An antibody approaching the helices of the Vibrio EscE/YscE/SsaE family co-chaperone, a type III secretion protein, faced a mixed chemical problem: a tryptophan and small hydrophobic side chains lay among acids, bases and amides. Every structure and binding effect described here was computed, and none was measured.

The target: MSNTNKFDELIKDQENWISQLSNSLSNLKKYKSGELSCSEEHFNRIKQEHHNLAKAVSAISERINNVR

The starting antibody Fv: VH: QVQLVQSGAEVKKPGASVKVSCKASGYTSDYLAVSWVRQAPGQGIEWMGWINSLIDETNYAQKVQGRVTMTTDRSTSTAYMDLRSLRSDDTAVYYCARINLRDVTNLSGGGGMDVWGQGTTVTVSS VL: DVVMTQSPLSLPVTLGQPASISCRSSQSLLDDNGNNQLNWFQQRPGQSPRRLIYKASNRASGVPDRFSGSGSGTDFTLKISRVEAEDVGFYYCMQSYHFPGTFGGGTKVEIK

Predicted starting complex, target first:
Amino acid sequence: MSNTNKFDELIKDQENWISQLSNSLSNLKKYKSGELSCSEEHFNRIKQEHHNLAKAVSAISERINNVR
Amino acid sequence: QVQLVQSGAEVKKPGASVKVSCKASGYTSDYLAVSWVRQAPGQGIEWMGWINSLIDETNYAQKVQGRVTMTTDRSTSTAYMDLRSLRSDDTAVYYCARINLRDVTNLSGGGGMDVWGQGTTVTVSS
Amino acid sequence: DVVMTQSPLSLPVTLGQPASISCRSSQSLLDDNGNNQLNWFQQRPGQSPRRLIYKASNRASGVPDRFSGSGSGTDFTLKISRVEAEDVGFYYCMQSYHFPGTFGGGTKVEIK
């Protein structure tokens, strides 16, 4: 009962992170295929950001699972 | 709405440490993401680092790497910045600023900073 | 580190007139999603900084519509359409795309 606003906020957060993760994956594909080009350093930074977005999605999923 | 209240002014000697607190009130999330910056007297703003408790990540500016530790305590909605081995050129006003994660699209860049604390003056002198 | 260069360093303005502040970055701030990760902050005398603009052109909540941001890539502008007395203070741009985040040197706005 007390968690209705918490649940709605978690859903909004998850929509945001999933959208960003999807965009990040699309960009990774473009760099790997050669459609876009970048330095090795830039590519490594993009991979790290993708990893962090996955962590955010996972963290919100755990919180959703714990909503009573 | 959301407010950040920082701990009071500190006077320190070279070689000491300082721990500045940043308490969030009006907070609606169960995680805290905060940037720390400082402003030396008469100077511009220098970014020190940030902590994101959603993903358990910290990032520190190279200039302070090895001397700074940033932490959060979710039970009190408080962020901390602990700066060690103080030098006279660490004299500054230290600010915390909330990272509103919905306003950023790059978790590594240190953006957001939509709510600022009032500042904590740290003076390092002999 | 990405260098952020503001101009002018000092900007005396007449009340009611427009003001314009330039910010140039040493590297492009256009991210992989098409957003320019450039922020503008205001610091009134004796106060903490306050966010005005994010992603180059989005006004932060509670910021009057006389403030606007524009630009892309490496060149950005903050405009105040009609300067008011409360607009006195320092203005900083900040890039948040490259690690570490970096600030411009600031522009002092004052009433002449």

H: and L: mark the antibody's heavy and light chains, each numbered sequentially; unprefixed residues belong to the target. Each step mutated the working design, the best one so far.

The first step was H:Leu54Tyr/H:Thr105Ser/L:Asn33Asp. The leucine, in CDR-H2, had packed against Trp17, Ala56, Ala59 and Ile60; the threonine grazed Gln20 and Glu49, and the asparagine hydrogen-bonded to Asn27. Swapping these in gave a weaker predicted binder. No reliable pose emerged, though tyrosine may have been too bulky for the leucine's hydrophobic patch.

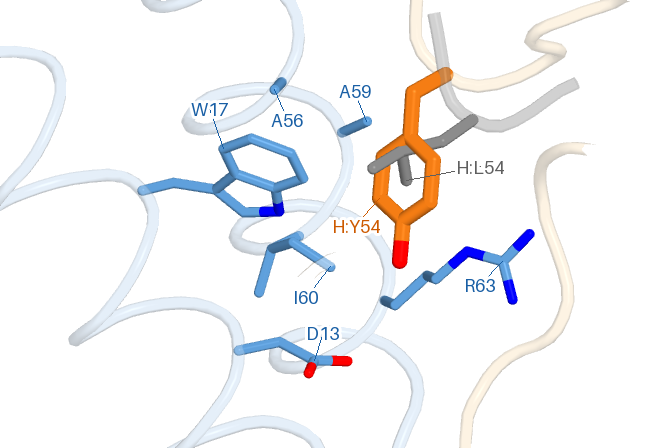
H:Leu54Tyr near Trp17, Ala56, Ala59 and Ile60, with the old side chain gray, the new one orange and target residues blue. The close-ups each come from a single predicted structure, whose polar contacts are dashed; the text goes by what most predictions agree on, which may be fewer bonds.

H:Asp30Gly/H:Tyr31Arg/H:Leu107Phe replaced a salt bridge to Arg63, a hydrogen bond to Asp13 and a CDR-H3 leucine lying against Trp17, Asn52 and Leu53. Predicted association was on par with the working design, which stayed. H:Gly30 reached Arg63 through its backbone, H:Arg31 paired with Asp13, and H:Phe107 kept the packing but lost a backbone bond to Glu49. Gains and losses plausibly cancelled.

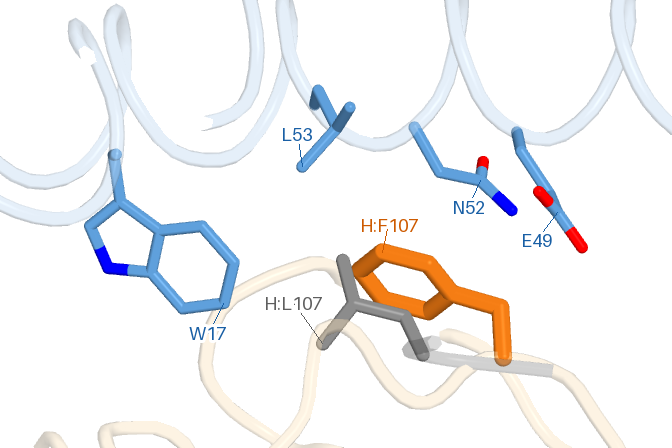
H:Leu107Phe beside Trp17, Glu49, Asn52 and Leu53.

H:Leu54Tyr/H:Leu107Arg/L:Asp32Thr changed both leucines flanking Trp17, plus a CDR-L1 aspartate that hydrogen-bonded to Asn27, Tyr31 and His42. This variant's modelled binding was far weaker. It could not be placed with confidence, but putting a charge against Trp17 and Leu53 was probably costly.

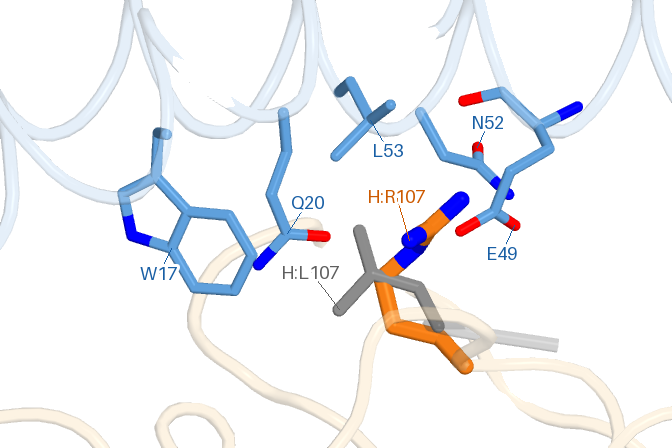
H:Leu107Arg laid onto the earlier pose, near Trp17, Asn52 and Leu53.

In H:Ile55Leu/H:Leu107Gly/L:Tyr97Phe, the isoleucine had rested on Asn52, Lys55 and Ala56, the leucine on Trp17, Asn52 and Leu53, and the CDR-L3 tyrosine on Arg45. The prediction read: probably a worse binder. The pose was uncertain; glycine, which removes the packing side chain and loosens the loop, was the likeliest culprit.

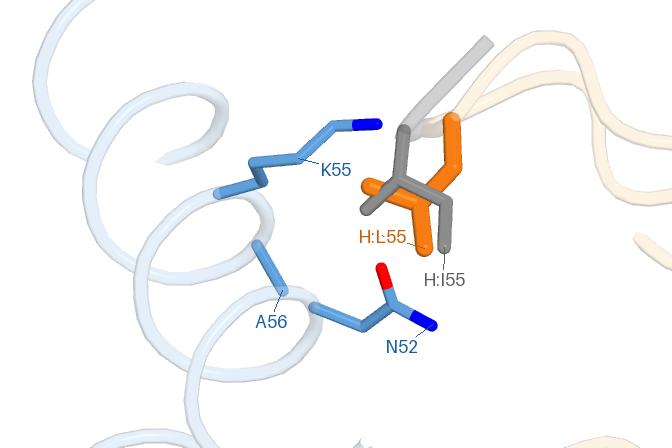
H:Ile55Leu beside Asn52, Lys55 and Ala56.

H:Ser108Ile/L:Ala60Ser altered a CDR-H3 serine hydrogen-bonded to Glu49 and a CDR-L2 alanine with no steady target contact. With these in place, predicted binding rose, and this became the working design. H:Ile108 packed against Glu49, while L:Tyr97 gained a backbone bond to Arg45 and L:Asp32 lost its bond to Asn27. Covering glutamate's carbon stem may have outweighed the serine's hydrogen bonds, although the mutations were never separated.

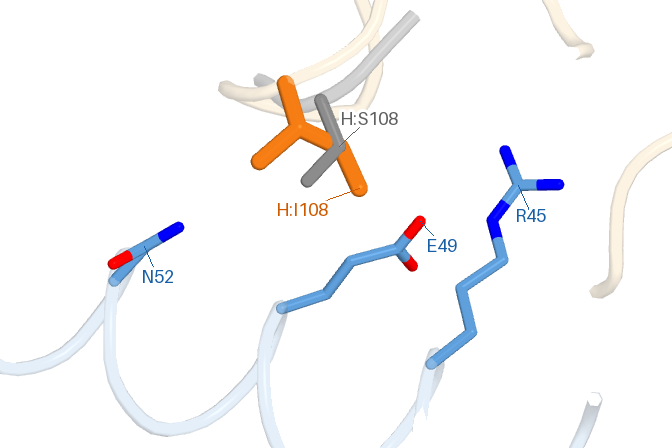
H:Ser108Ile beside Arg45, Glu49 and Asn52.

H:Asp30Tyr/H:Arg102Lys/L:Tyr97Glu changed the partner of Arg63, the arginine bridging Glu9 and Asp13, and the ring on Arg45. The binder ended up weaker in the prediction. H:Tyr30 spread across Glu9, Leu10, Asp13, Ile60 and Arg63, H:Lys102 kept the salt bridges, and L:Glu97 paired with Arg45. These apparently failed to repay the lost Arg63 salt bridge, the tyrosine's packing on Arg45 and the arginine's bond to the Glu9 backbone.

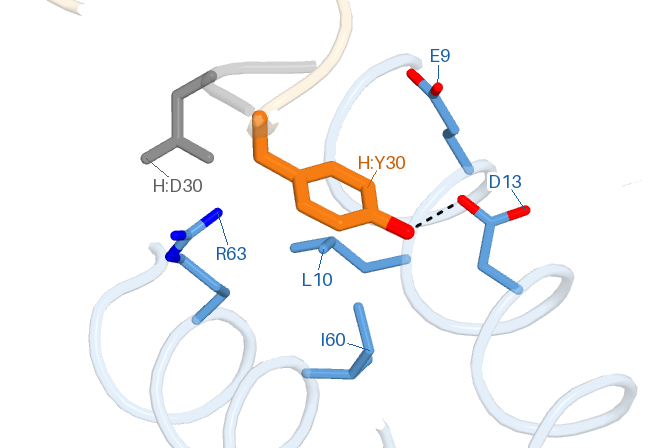
H:Asp30Tyr among Glu9, Leu10, Asp13, Ile60 and Arg63.

H:Arg102Thr/L:Tyr97Glu again replaced the partner of Glu9 and Asp13 and the ring on Arg45. Predicted association was strongly disfavored relative to the working design, with no dependable pose. Unlike lysine, threonine is short and uncharged, so the steeper fall suggested that those acids needed a positive partner.

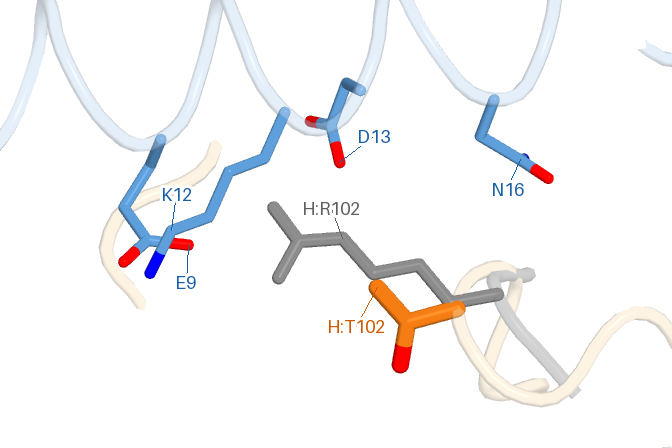
H:Arg102Thr laid onto the earlier pose, near Glu9, Lys12, Asp13 and Asn16.

H:Leu54Ile/L:Asp32Gly/L:His98Lys changed the leucine on the Trp17 patch, the aspartate bonded to His42, and a histidine without steady contact. Computed binding for this variant was weaker. The pose shifted: H:Ile54 held only Ala59 and Ile60, L:Gly32 bonded to Lys30 through its backbone, L:Lys98 brushed His42, and H:Leu107 left Asn52 and Leu53. Isoleucine branches nearer the backbone than leucine, which may have spoiled the fit.

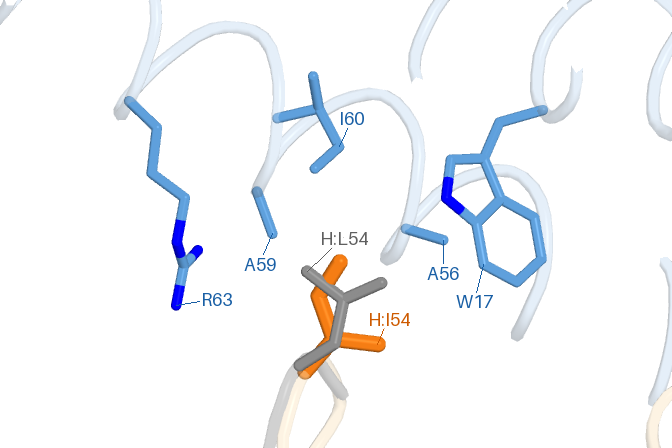
H:Leu54Ile near Trp17, Ala56, Ala59 and Ile60.

H:Asn106Trp/L:Asp32Glu enlarged residues that had touched Glu49 and His42, respectively. The computed verdict was a probably neutral change, and it was not kept. L:Glu32 retained the His42 bond, added one to Tyr31 and packed on Asn27, Leu36 and Ile46. H:Trp106 covered Trp17, Asn52 and Leu53, but H:Leu107 lost Trp17 and L:Tyr97 moved from Arg45 to His42, suggesting that contacts were largely traded.

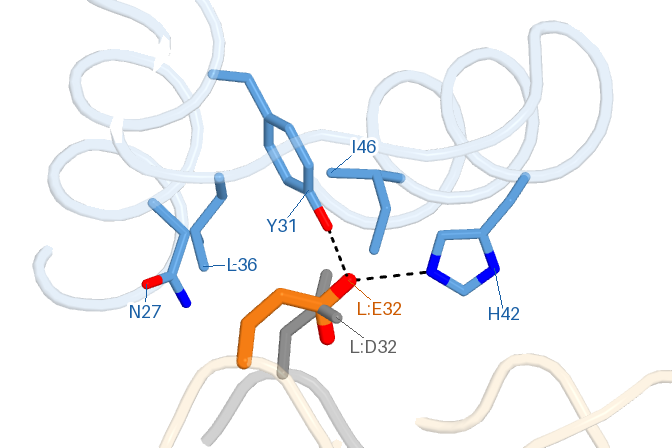
L:Asp32Glu among Asn27, Tyr31, Leu36, His42 and Ile46.

H:Tyr31Leu/H:Leu54Gly/L:Asp32Gly replaced a tyrosine touching Asp13 and Ile60, the leucine on the Trp17 patch and the partner of His42. With all three in place, predicted binding fell sharply. No convincing pose was found, perhaps because hydrogen bonds and hydrophobic cover were stripped away together.

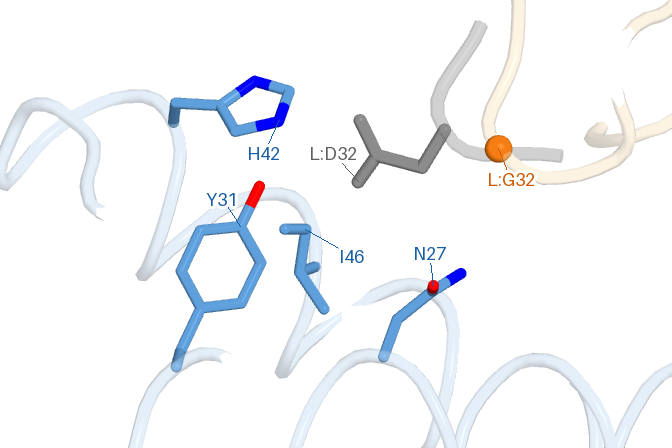
L:Asp32Gly laid onto the earlier pose, near Asn27, Tyr31, His42 and Ile46.

H:Leu54Ile/H:Asn106Glu/L:Asp32Ser revisited the contacts with the Trp17 patch, Glu49 and His42. The swap left a weaker modelled binder. H:Ile54 kept only Ile60, L:Ser32 lost His42, and H:Glu106 made no steady contact, possibly repelled by Glu49. Isoleucine's repeated loss of Trp17 and Ala56 supported the idea that shape mattered there.

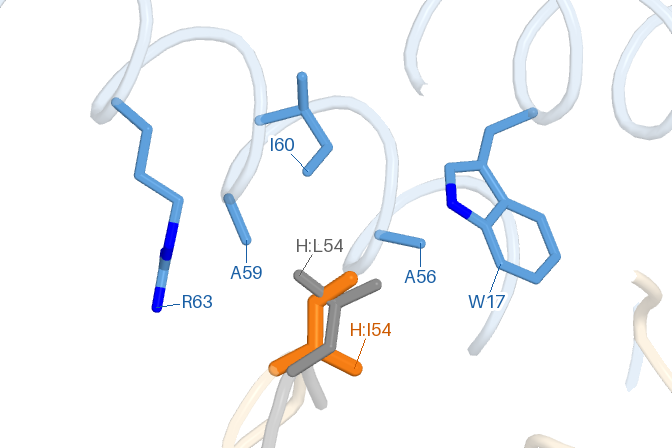
H:Leu54Ile with Trp17, Ala56, Ala59, Ile60 and Arg63.

H:Leu54Trp/L:Asn33Thr/L:Tyr97Glu altered the residues meeting the Trp17 patch, Asn27 and Arg45. Association was predicted to be heavily disfavored. Without a trustworthy pose the cause stayed open: tryptophan may have crowded the patch, but L:Tyr97Glu had also accompanied earlier declines.

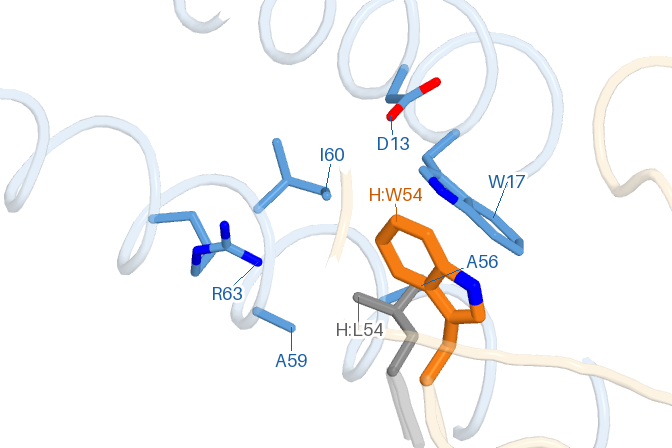
H:Leu54Trp near Trp17, Ala56, Ala59 and Ile60.

H:Ile108His/L:Asp32Thr replaced the isoleucine on Glu49 and the aspartate on His42. This variant's predicted binding was weaker than the working design's. H:His108 both packed on and hydrogen-bonded to Glu49, while L:Thr32 turned to Asn23 and Asn27. L:Asn33 lost Asn27 and L:Tyr97 lost Arg45, so a loosened light-chain grip may have been responsible.

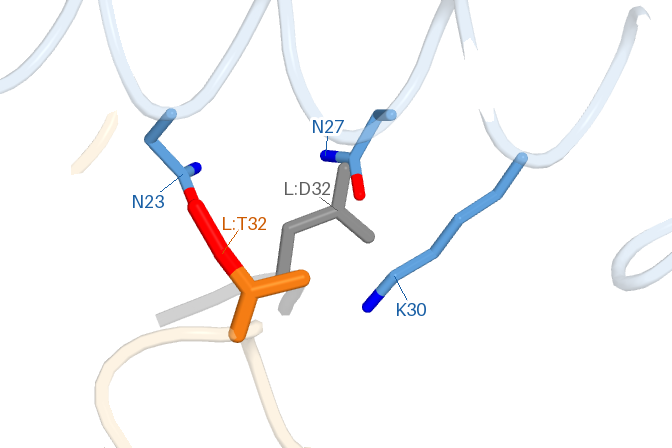
L:Asp32Thr near Asn23, Asn27 and Lys30, with the old binder laid onto the new pose.

H:Thr105Ser/H:Asn106Ser/L:Phe99Ser shrank a threonine grazing Gln20, an asparagine against Glu49 and a phenylalanine without steady contact. The model indicated a probably better binder, and it became the working design. The serines made little contact, but H:Arg102 gave up Glu9 and gained backbone bonds to Asn16 and Gln20, and H:Val104 packed on Glu49. Smaller side chains may have let CDR-H3 settle differently.

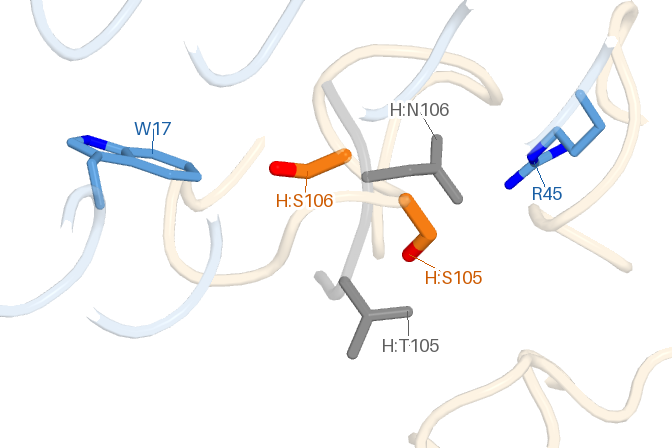
H:Asn106Ser and H:Thr105Ser near Trp17 and Arg45, with the old binder laid onto the new pose.

In H:Ser29Tyr/H:Asp103Glu/L:Gln37Asp, only the original aspartate had touched the target with any regularity, brushing Trp17 and Gln20. With these in place, predicted binding stayed level, and the working design stood. H:Tyr29 packed on Glu9 and H:Arg102 regained that residue, while both new acids lacked steady contacts. H:Tyr31 lost Asp13, Ile60 and Arg63, perhaps offsetting the gains.

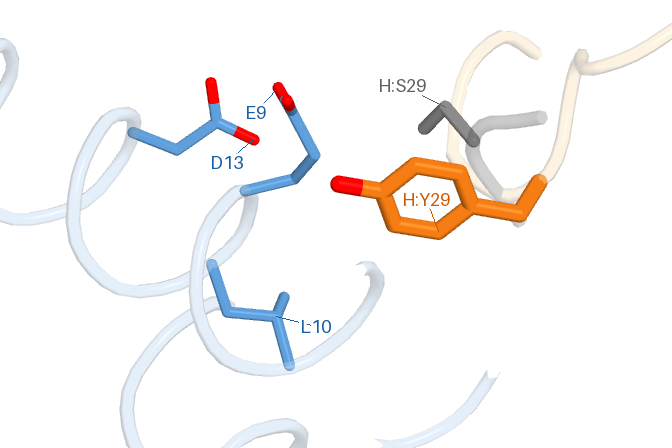
H:Ser29Tyr near Glu9, Leu10 and Asp13.

H:Ser29Tyr/H:Asp103Glu/L:Gly101His combined the same heavy-chain pair with a change to a CDR-L3 glycine that had no steady contact. The swap produced a stronger predicted binder and was kept. H:Tyr29 only grazed Glu9, and neither H:Glu103 nor L:His101 engaged the target. H:Arg102 recovered its Glu9 salt bridge while losing Asn16 and Gln20, and H:Ser106 and H:Leu107 bonded to Glu49. The effect looked indirect, and either adding the histidine or omitting L:Gln37Asp could explain the difference from the previous step.

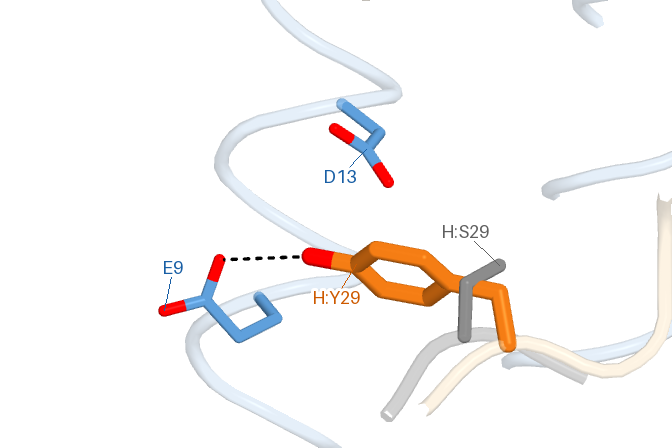
H:Ser29Tyr near Glu9 and Asp13.

That variant was the best overall, carrying H:Ser29Tyr/H:Asp103Glu/H:Thr105Ser/H:Asn106Ser/H:Ser108Ile and L:Ala60Ser/L:Phe99Ser/L:Gly101His. Its predicted binding was far better than the starting design's, with moderate confidence in the modelled interface.

The final design: VH: QVQLVQSGAEVKKPGASVKVSCKASGYTYDYLAVSWVRQAPGQGIEWMGWINSLIDETNYAQKVQGRVTMTTDRSTSTAYMDLRSLRSDDTAVYYCARINLREVSSLIGGGGMDVWGQGTTVTVSS VL: DVVMTQSPLSLPVTLGQPASISCRSSQSLLDDNGNNQLNWFQQRPGQSPRRLIYKASNRSSGVPDRFSGSGSGTDFTLKISRVEAEDVGFYYCMQSYHSPHTFGGGTKVEIK

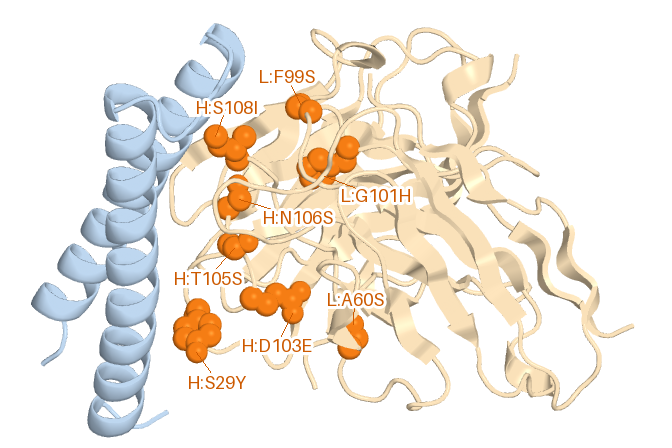
The final complex, with the target pale blue, the binder pale orange and side chains differing from the start as orange spheres.

For this target, the predictions favored a hydrophobic core: H:Leu54 on Trp17, Ala56 and Ala59, H:Ile55 beside it, and leucine or possibly phenylalanine at H:107 over Trp17, Asn52 and Leu53. Around it, they favored complementary charges, with H:Arg102 facing Glu9 and Asp13, H:Asp30 facing Arg63, H:Glu57 facing Lys55, and an acid at L:32 for His42. H:Tyr31 supplied a hydrogen bond to Asp13. Near Arg45 and Glu49, the preferred combination was L:Tyr97, H:Ile108 and small serines at H:105 and H:106.

The changes to avoid, by these predictions, were replacing H:Leu54, putting glycine or arginine at H:107, removing the positive charge at H:102 or the acid at L:32, and placing glutamate at L:97. Because mutations always came in groups, these preferences remained inferences, firmest where a pattern recurred across steps.